The binder, an antibody Fv, covered the face of rubredoxin formed by two cysteine-bearing loops and the strands beside them, a surface of small hydrophobic side chains and exposed backbone edged with acidic residues.

Target: MGSSTSPRMEWIWHTEVDKMAKYECQVCGYVYDEAEGDPDNDIPAGTKWEDLPDDWVCPVCGASKDQFEKIED

Starting design: VH: EVQLQQSGPELVKPGASVKISCKASGYTFERGAMNWVKQSHGKSLEWIGDIGIRKGKASYNQKFKARATLTVDKSSSTAYMELRSLTSEDSAVYYCVKPFADYLTLQLIMVWGTGTTVTVSS VL: DIVMTQSPASLAVSLGQRATISCRASKSLKYYTSNLLHWYQQKPGQPPKLLIYLASKLASGVPVRFSGSGSGTDFTLNIHPVEEEDVATYYCQHTLESPYTFGSGTKLEIK

Modelled complex:
Amino acid sequence: MGSSTSPRMEWIWHTEVDKMAKYECQVCGYVYDEAEGDPDNDIPAGTKWEDLPDDWVCPVCGASKDQFEKIED
Amino acid sequence: EVQLQQSGPELVKPGASVKISCKASGYTFERGAMNWVKQSHGKSLEWIGDIGIRKGKASYNQKFKARATLTVDKSSSTAYMELRSLTSEDSAVYYCVKPFADYLTLQLIMVWGTGTTVTVSS
Amino acid sequence: DIVMTQSPASLAVSLGQRATISCRASKSLKYYTSNLLHWYQQKPGQPPKLLIYLASKLASGVPVRFSGSGSGTDFTLNIHPVEEEDVATYYCQHTLESPYTFGSGTKLEIK
């Protein structure tokens, strides 16, 4: 039986870490980092973009979510 | 210190084009949008448009859309505004304007360029 | 386009007194809890400078004698006490939707 557990386990770990994304405010350049959240506005670290409330705004300039773009790596 | 240095004054004839540069220094030219604003002598400010630096996507005030082109060159940290088919109504001071997020305080900082005077003479 | 109406067009105020400048928008500038209205100061021969953003937030380095208030369509910039260096033209601007229009300006002088 093949010993495929080591490479696949490493792939799984890297894939889950790579799922944390960053979103850039197209107005002022503030970056929403899912890994950090926006704790001062009650958005805990790890909050995914799709789970942000629709009324969340850029904490710097007040831009709405539709003025953010995902940063592609 | 963040600075936006604009190109020098332009004296041009009606029907010509002008291309104004706005060179950024003191920060990484990669995020947010560069805005352009016209100020006519004795008149209020007019927003011309903006351009996202990362992807170069521009938006325009419809008043200027047919004659204005906004571009960025990330390799030189420079934004450009070209205005075509100039008339005497285009004589003005033109500003580039950049909103920034202050990383430490999360406050909005607004940096205005040095301004470029365009004079259209017959 | 959203029309931004400033009043008065000019005013003269004694040193130490209060200056009050009004800005009215033709459409509510409120987006959820934020009012997308900003104030700029322009001294003669200089580019404009941000004073107040999101209706009431004081920009970095701006003295606390400047304040902004209002919500929806009606906004006020207040300067108290007025000092000699406040001789300038003041503009409001919205950023709710393109195009981001400015008021026509209010010129402040010392009498």

The structures and outcomes below were all computed, and none was tested by experiment. Numbering is sequential along each chain. Binder residues are marked VH or VL, and unmarked residues belong to the target.

The first trial made VH L106→I and VH L108→G in CDR-H3, where both leucines lay against V60 and the former also touched Y30. As a result, much predicted affinity was lost. No reliable pose emerged, but glycine removes a whole hydrophobic side chain and loosens the backbone, which may have undermined the cover over V60.

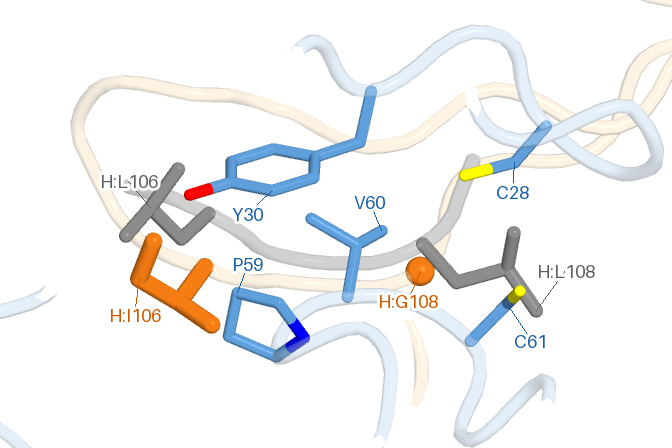
VH L106→I and VH L108→G laid onto the earlier pose near Y30, P59 and V60, with old side chains gray, new ones orange and target residues blue. Each close-up shows one of several predicted models, with close polar atoms joined by dashes; the discussion ignores those that don't recur across predictions.

Trial 2 combined VH F100→M, at a residue that grazed C28 and V60, with VL T33→R, at one with no lasting target contact. Predicted binding improved, and both edits were kept. The contacts did not explain the gain: methionine touched just as lightly, arginine found no partner, and VH A101 lost its backbone hydrogen bond with C28.

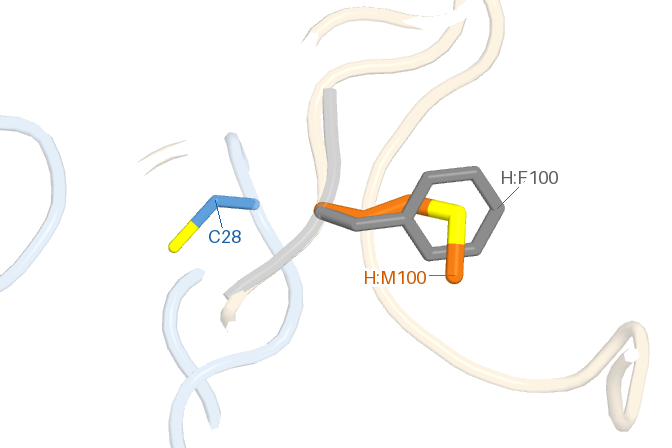
VH F100→M beside C28.

Trial 3 made VH R31→K and VH M100→L. The CDR-H1 arginine lay across E24, G29 and V31 and hydrogen-bonded to the G29 backbone, while the methionine brushed C28 and V60. Under these edits, computed affinity moved downward. Leucine behaved like methionine and the VH A101 bond returned, but lysine missed both V31 and the G29 bond, perhaps for want of arginine's broad guanidinium group.

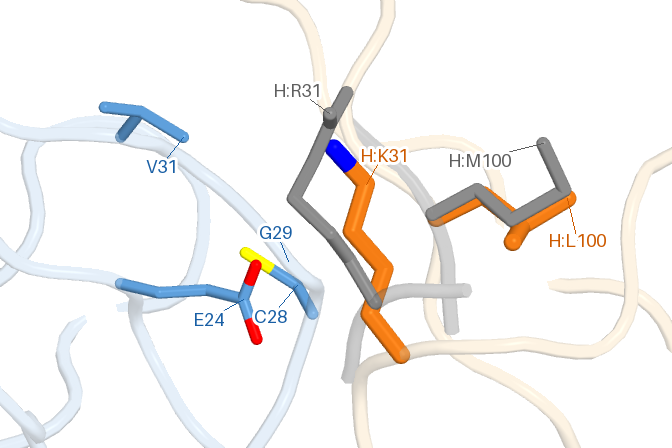
VH R31→K and VH M100→L with E24, C28, G29 and V31.

Trial 4 changed two partners of E24 through VH G32→T and VH R54→S. The glycine bonded to it through its backbone, and the CDR-H2 arginine formed a salt bridge. Carrying these edits, the binder was predicted to be far weaker than the best design so far. Its pose was uncertain. Serine cannot supply the charge, and threonine may have crowded a close backbone approach.

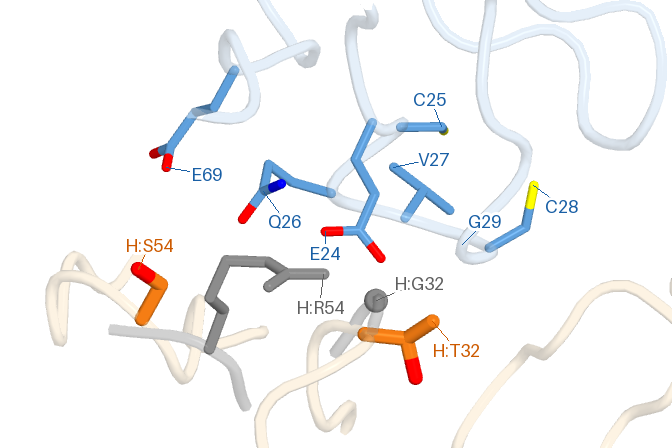
VH G32→T and VH R54→S near E24, Q26 and V27.

Trial 5 paired VH R54→S with VH L108→I, altering the E24 salt bridge and a contact with V60. Modelled affinity fell sharply, again without a dependable pose. The missing charge was a shared suspect with trial 4, although isoleucine's branching near the backbone could also have fitted poorly.

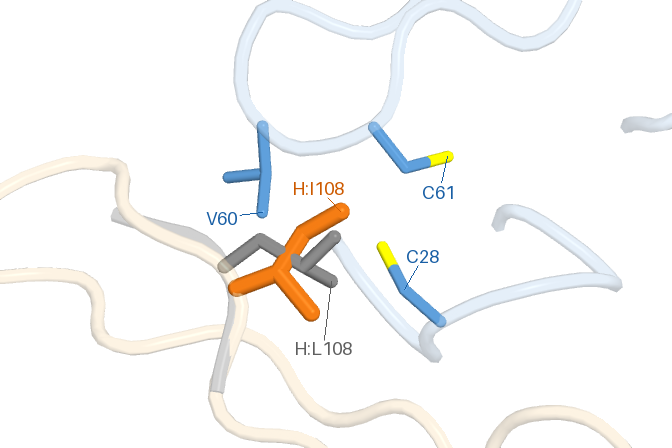
VH L108→I near C28, V60 and C61.

Trial 6 made VH Y103→H and VL L36→Q. The tyrosine rested on Y30 and hydrogen-bonded to the backbone of G29 and V31, and the leucine lay against G62. Binding was predicted to improve, and the pair was carried forward. Histidine held no steady contact, but glutamine bonded to the G62 backbone and VH A101 regained its bond with C28. A glycine leaves its backbone accessible, which plausibly suited the amide.

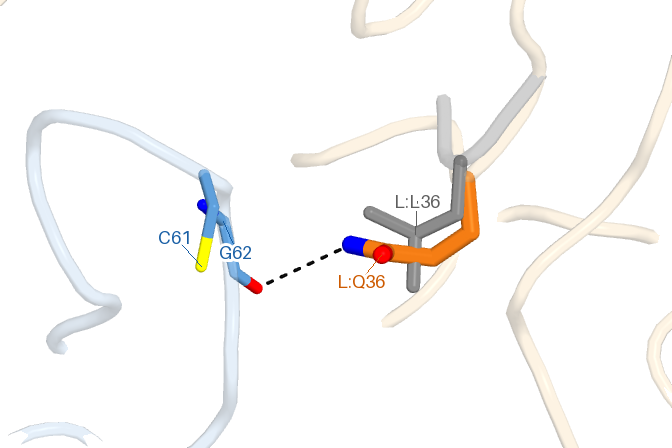
VL L36→Q beside C61 and G62.

Trial 7 introduced VH R31→N and VH K55→N, replacing the arginine over E24, G29 and V31 and a lysine salt-bridged to E69. Computed affinity barely moved, and the edits were not retained. The asparagines hydrogen-bonded to E24 and E69 respectively. These bonds may have offset the loss of the salt bridge, the V31 contact, the G29 bond and the bond from VH G32 to E24.

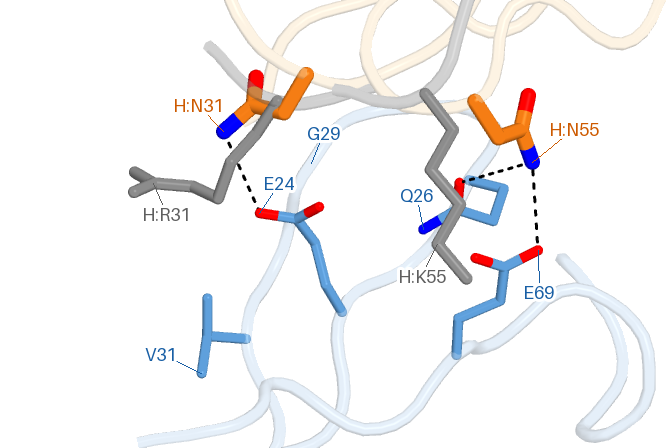
VH R31→N and VH K55→N with E24, G29, V31 and E69.

Trial 8 made VL L54→N and VL K57→A in CDR-L2, where the leucine covered C61 and G62 and the lysine skimmed P59. The variant was predicted to bind more weakly than the best design so far. Asparagine only brushed V60, C61 and G62, and alanine made no lasting contact. Reduced nonpolar cover of this loop was a likely cause.

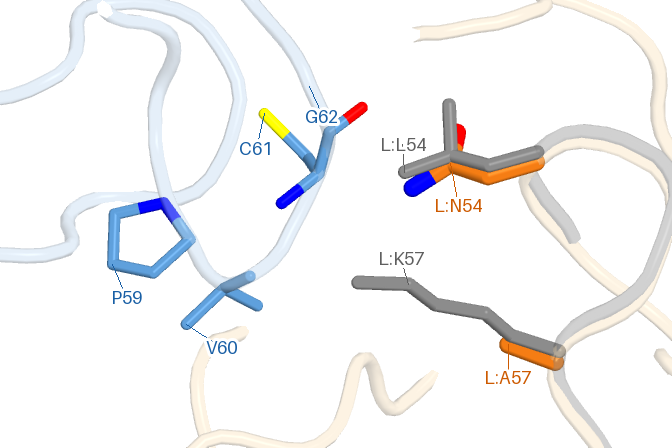
VL L54→N and VL K57→A along P59, V60, C61 and G62.

Trial 9 combined VH A33→P with VH K55→S. The alanine formed backbone hydrogen bonds with Q26 and V27, and the lysine paired with E69. A large amount of predicted affinity was lost. Proline, which has no backbone NH, merely leaned on Q26, and serine scarcely reached E69. The bonds from VH R31 to G29 and VH A101 to C28 also disappeared, suggesting that the disturbance spread along the loop.

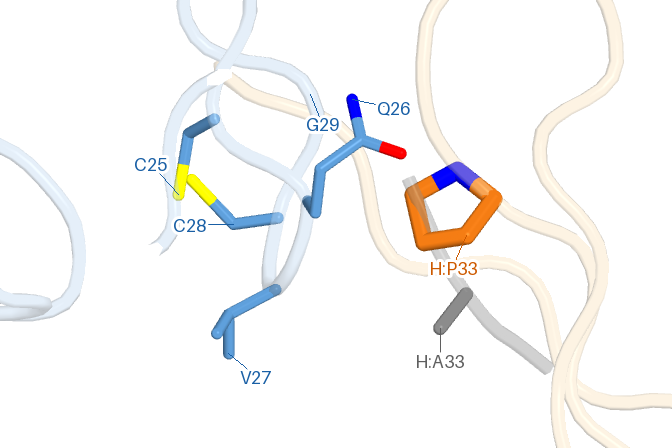
VH A33→P against the loop from C25 to G29.

Trial 10 made VH L106→I and VL Y32→F, at residues touching Y30 and V60, and D55, respectively. Modelled binding was essentially unaffected, and the best design so far stood. Isoleucine shifted to P59, VH H103 settled on Y30, and phenylalanine stayed on D55, although VH R31 lost its G29 bond. This tolerance pointed to VH L108→G as the likelier problem in trial 1.

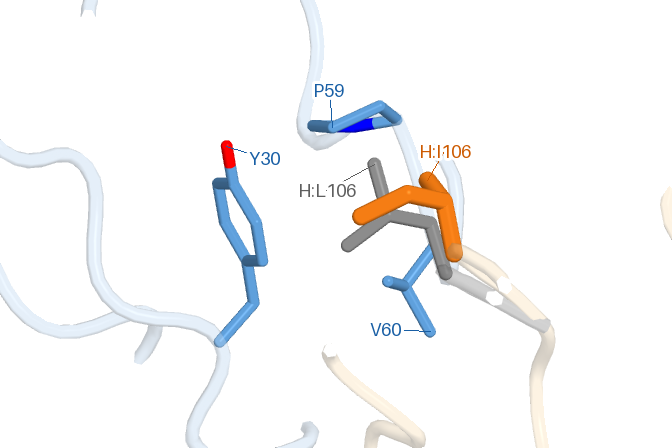
VH L106→I near Y30, P59 and V60.

Trial 11 made VL Y32→I and VL L54→F, changing the residues against D55 and against C61 and G62. Under this pair, predicted affinity moved steeply downward. Isoleucine still touched D55 and phenylalanine added V60, but the bonds from VL Q36 to G62 and VH R31 to G29 were lost. The larger ring may have pushed the partners out of register.

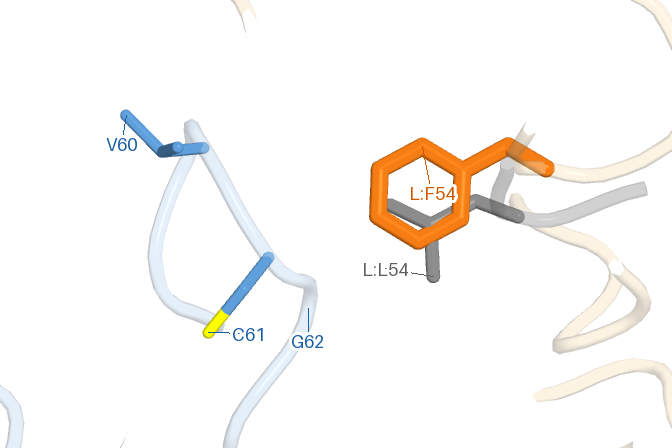
VL L54→F over V60, C61 and G62.

Trial 12 combined VH H103→Q, at a residue without steady contact, with VL S34→F, at one that grazed V57 and G62. Carrying these edits, the binder was predicted to be stronger, and it became the best design so far. Glutamine lay on Y30 and V31 and bonded to the V31 backbone, while phenylalanine covered V57 and G62. VH L106 gained P59, VL Y32 gained V57 and VL R33 bonded to N41, though VL L54 left G62. Filling two underused positions probably helped, but their shares could not be separated.

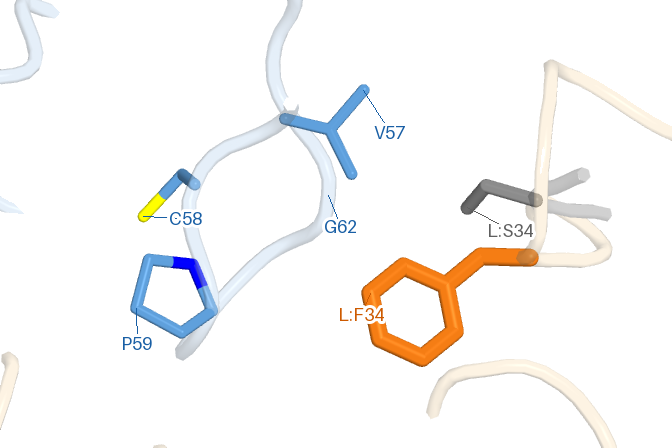
VL S34→F beside V57, P59 and G62.

Trial 13 restored two starting residues through VH Q103→Y and VL R33→T, replacing the partners of Y30 and V31 and of N41. Some computed affinity was lost. Tyrosine bonded to the G29 and V31 backbone and touched Y30, but threonine did not reach N41. The contacts of VH L106 with P59 and VL Y32 with V57 also lapsed, and these losses together apparently outweighed the extra backbone bond.

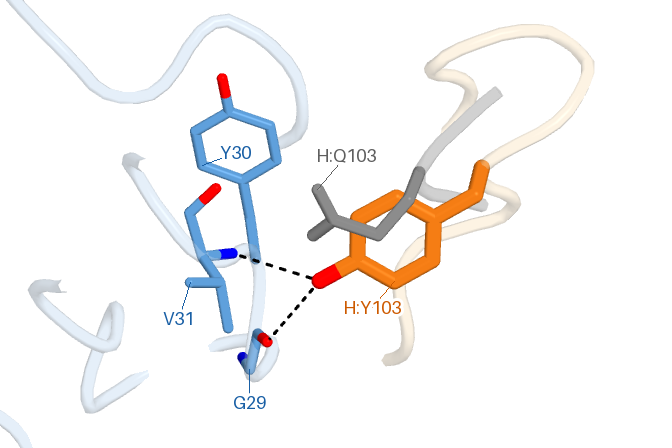
VH Q103→Y with G29, Y30 and V31.

Trial 14 made VH A33→L and VH R54→N, at the backbone partner of Q26 and V27 and the salt bridge to E24. Predicted binding suffered badly. Leucine packed against V27 and kept that bond but lost the one with Q26. Asparagine found no partner, and VH G32 also let go of E24. Every replacement of VH R54 had fared very poorly, suggesting a need for its charge and reach, although none was tested alone.

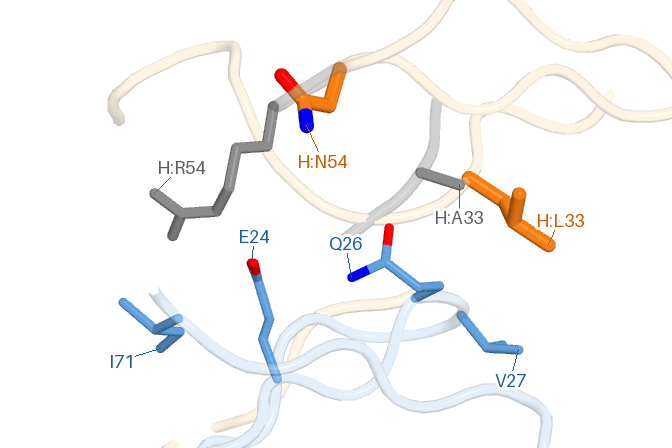
VH A33→L and VH R54→N near E24, Q26 and V27.

Trial 15 made VH G32→L and VH L108→W, at the glycine bonded to E24 and the leucine on V60. Modelled affinity dropped greatly. The binder took a different pose, with the new leucine on P59, C61 and G62 and the tryptophan on C28. The original arrangement probably lacked room for one or both larger side chains.

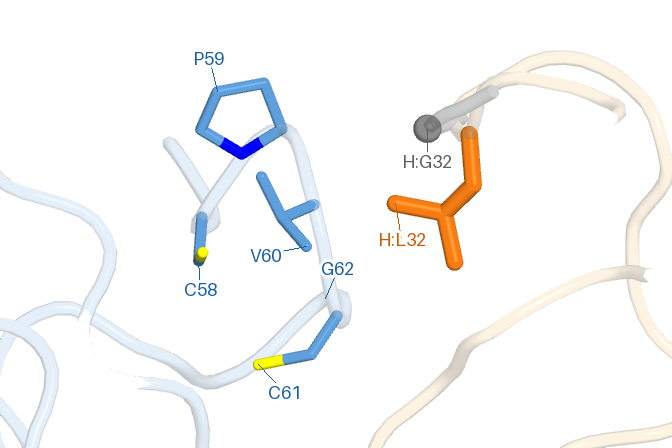
VH G32→L near P59, C61 and G62, with the earlier binder laid onto this variant's pose.

The best design overall came from trial 12 and carried VH F100→M, VH Y103→Q, VL T33→R, VL S34→F and VL L36→Q. It was predicted to bind far better than the starting design, with a confidently modelled interface.

Final design: VH: EVQLQQSGPELVKPGASVKISCKASGYTFERGAMNWVKQSHGKSLEWIGDIGIRKGKASYNQKFKARATLTVDKSSSTAYMELRSLTSEDSAVYYCVKPMADQLTLQLIMVWGTGTTVTVSS VL: DIVMTQSPASLAVSLGQRATISCRASKSLKYYRFNQLHWYQQKPGQPPKLLIYLASKLASGVPVRFSGSGSGTDFTLNIHPVEEEDVATYYCQHTLESPYTFGSGTKLEIK

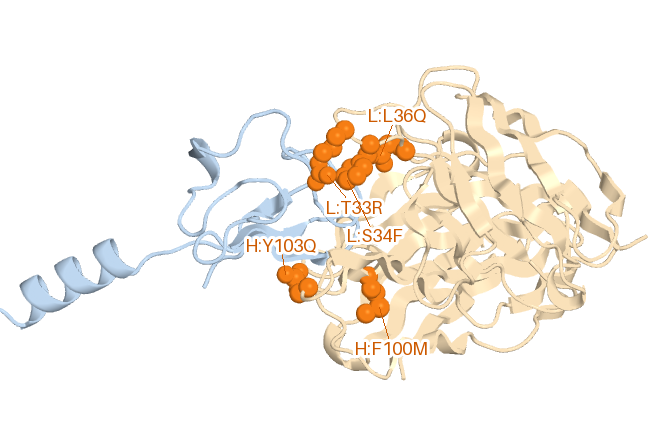
The whole final complex, with the target pale blue, the binder pale orange and side chains that differ from the start as orange spheres.

Against this target, the predictions favored close backbone pairing with the stretch from E24 to C28, supplied by the small residues VH G32, VH A33 and VH A101. At the acidic edge they favored VH R54 against E24, supported by VH R31 and by VH K55 on E69, although asparagines at the latter two positions were tolerated together.

The patch of Y30, V57, P59, V60 and C61 was best served by hydrophobic side chains of fitting size: leucine at VH 108 and VL 54, leucine or isoleucine at VH 106, and aromatic rings at VL 32 and VL 34. Around it, the preferred design placed glutamines at VH 103 and VL 36 to bond with exposed backbone, and arginine at VL 33 to reach N41.

The predictions argued against bulk or proline at VH 32 and VH 33, short neutral residues at VH 54, and reshaping the leucines at VH 108 and VL 54. Because every trial changed two residues, these single-position preferences remain inferences.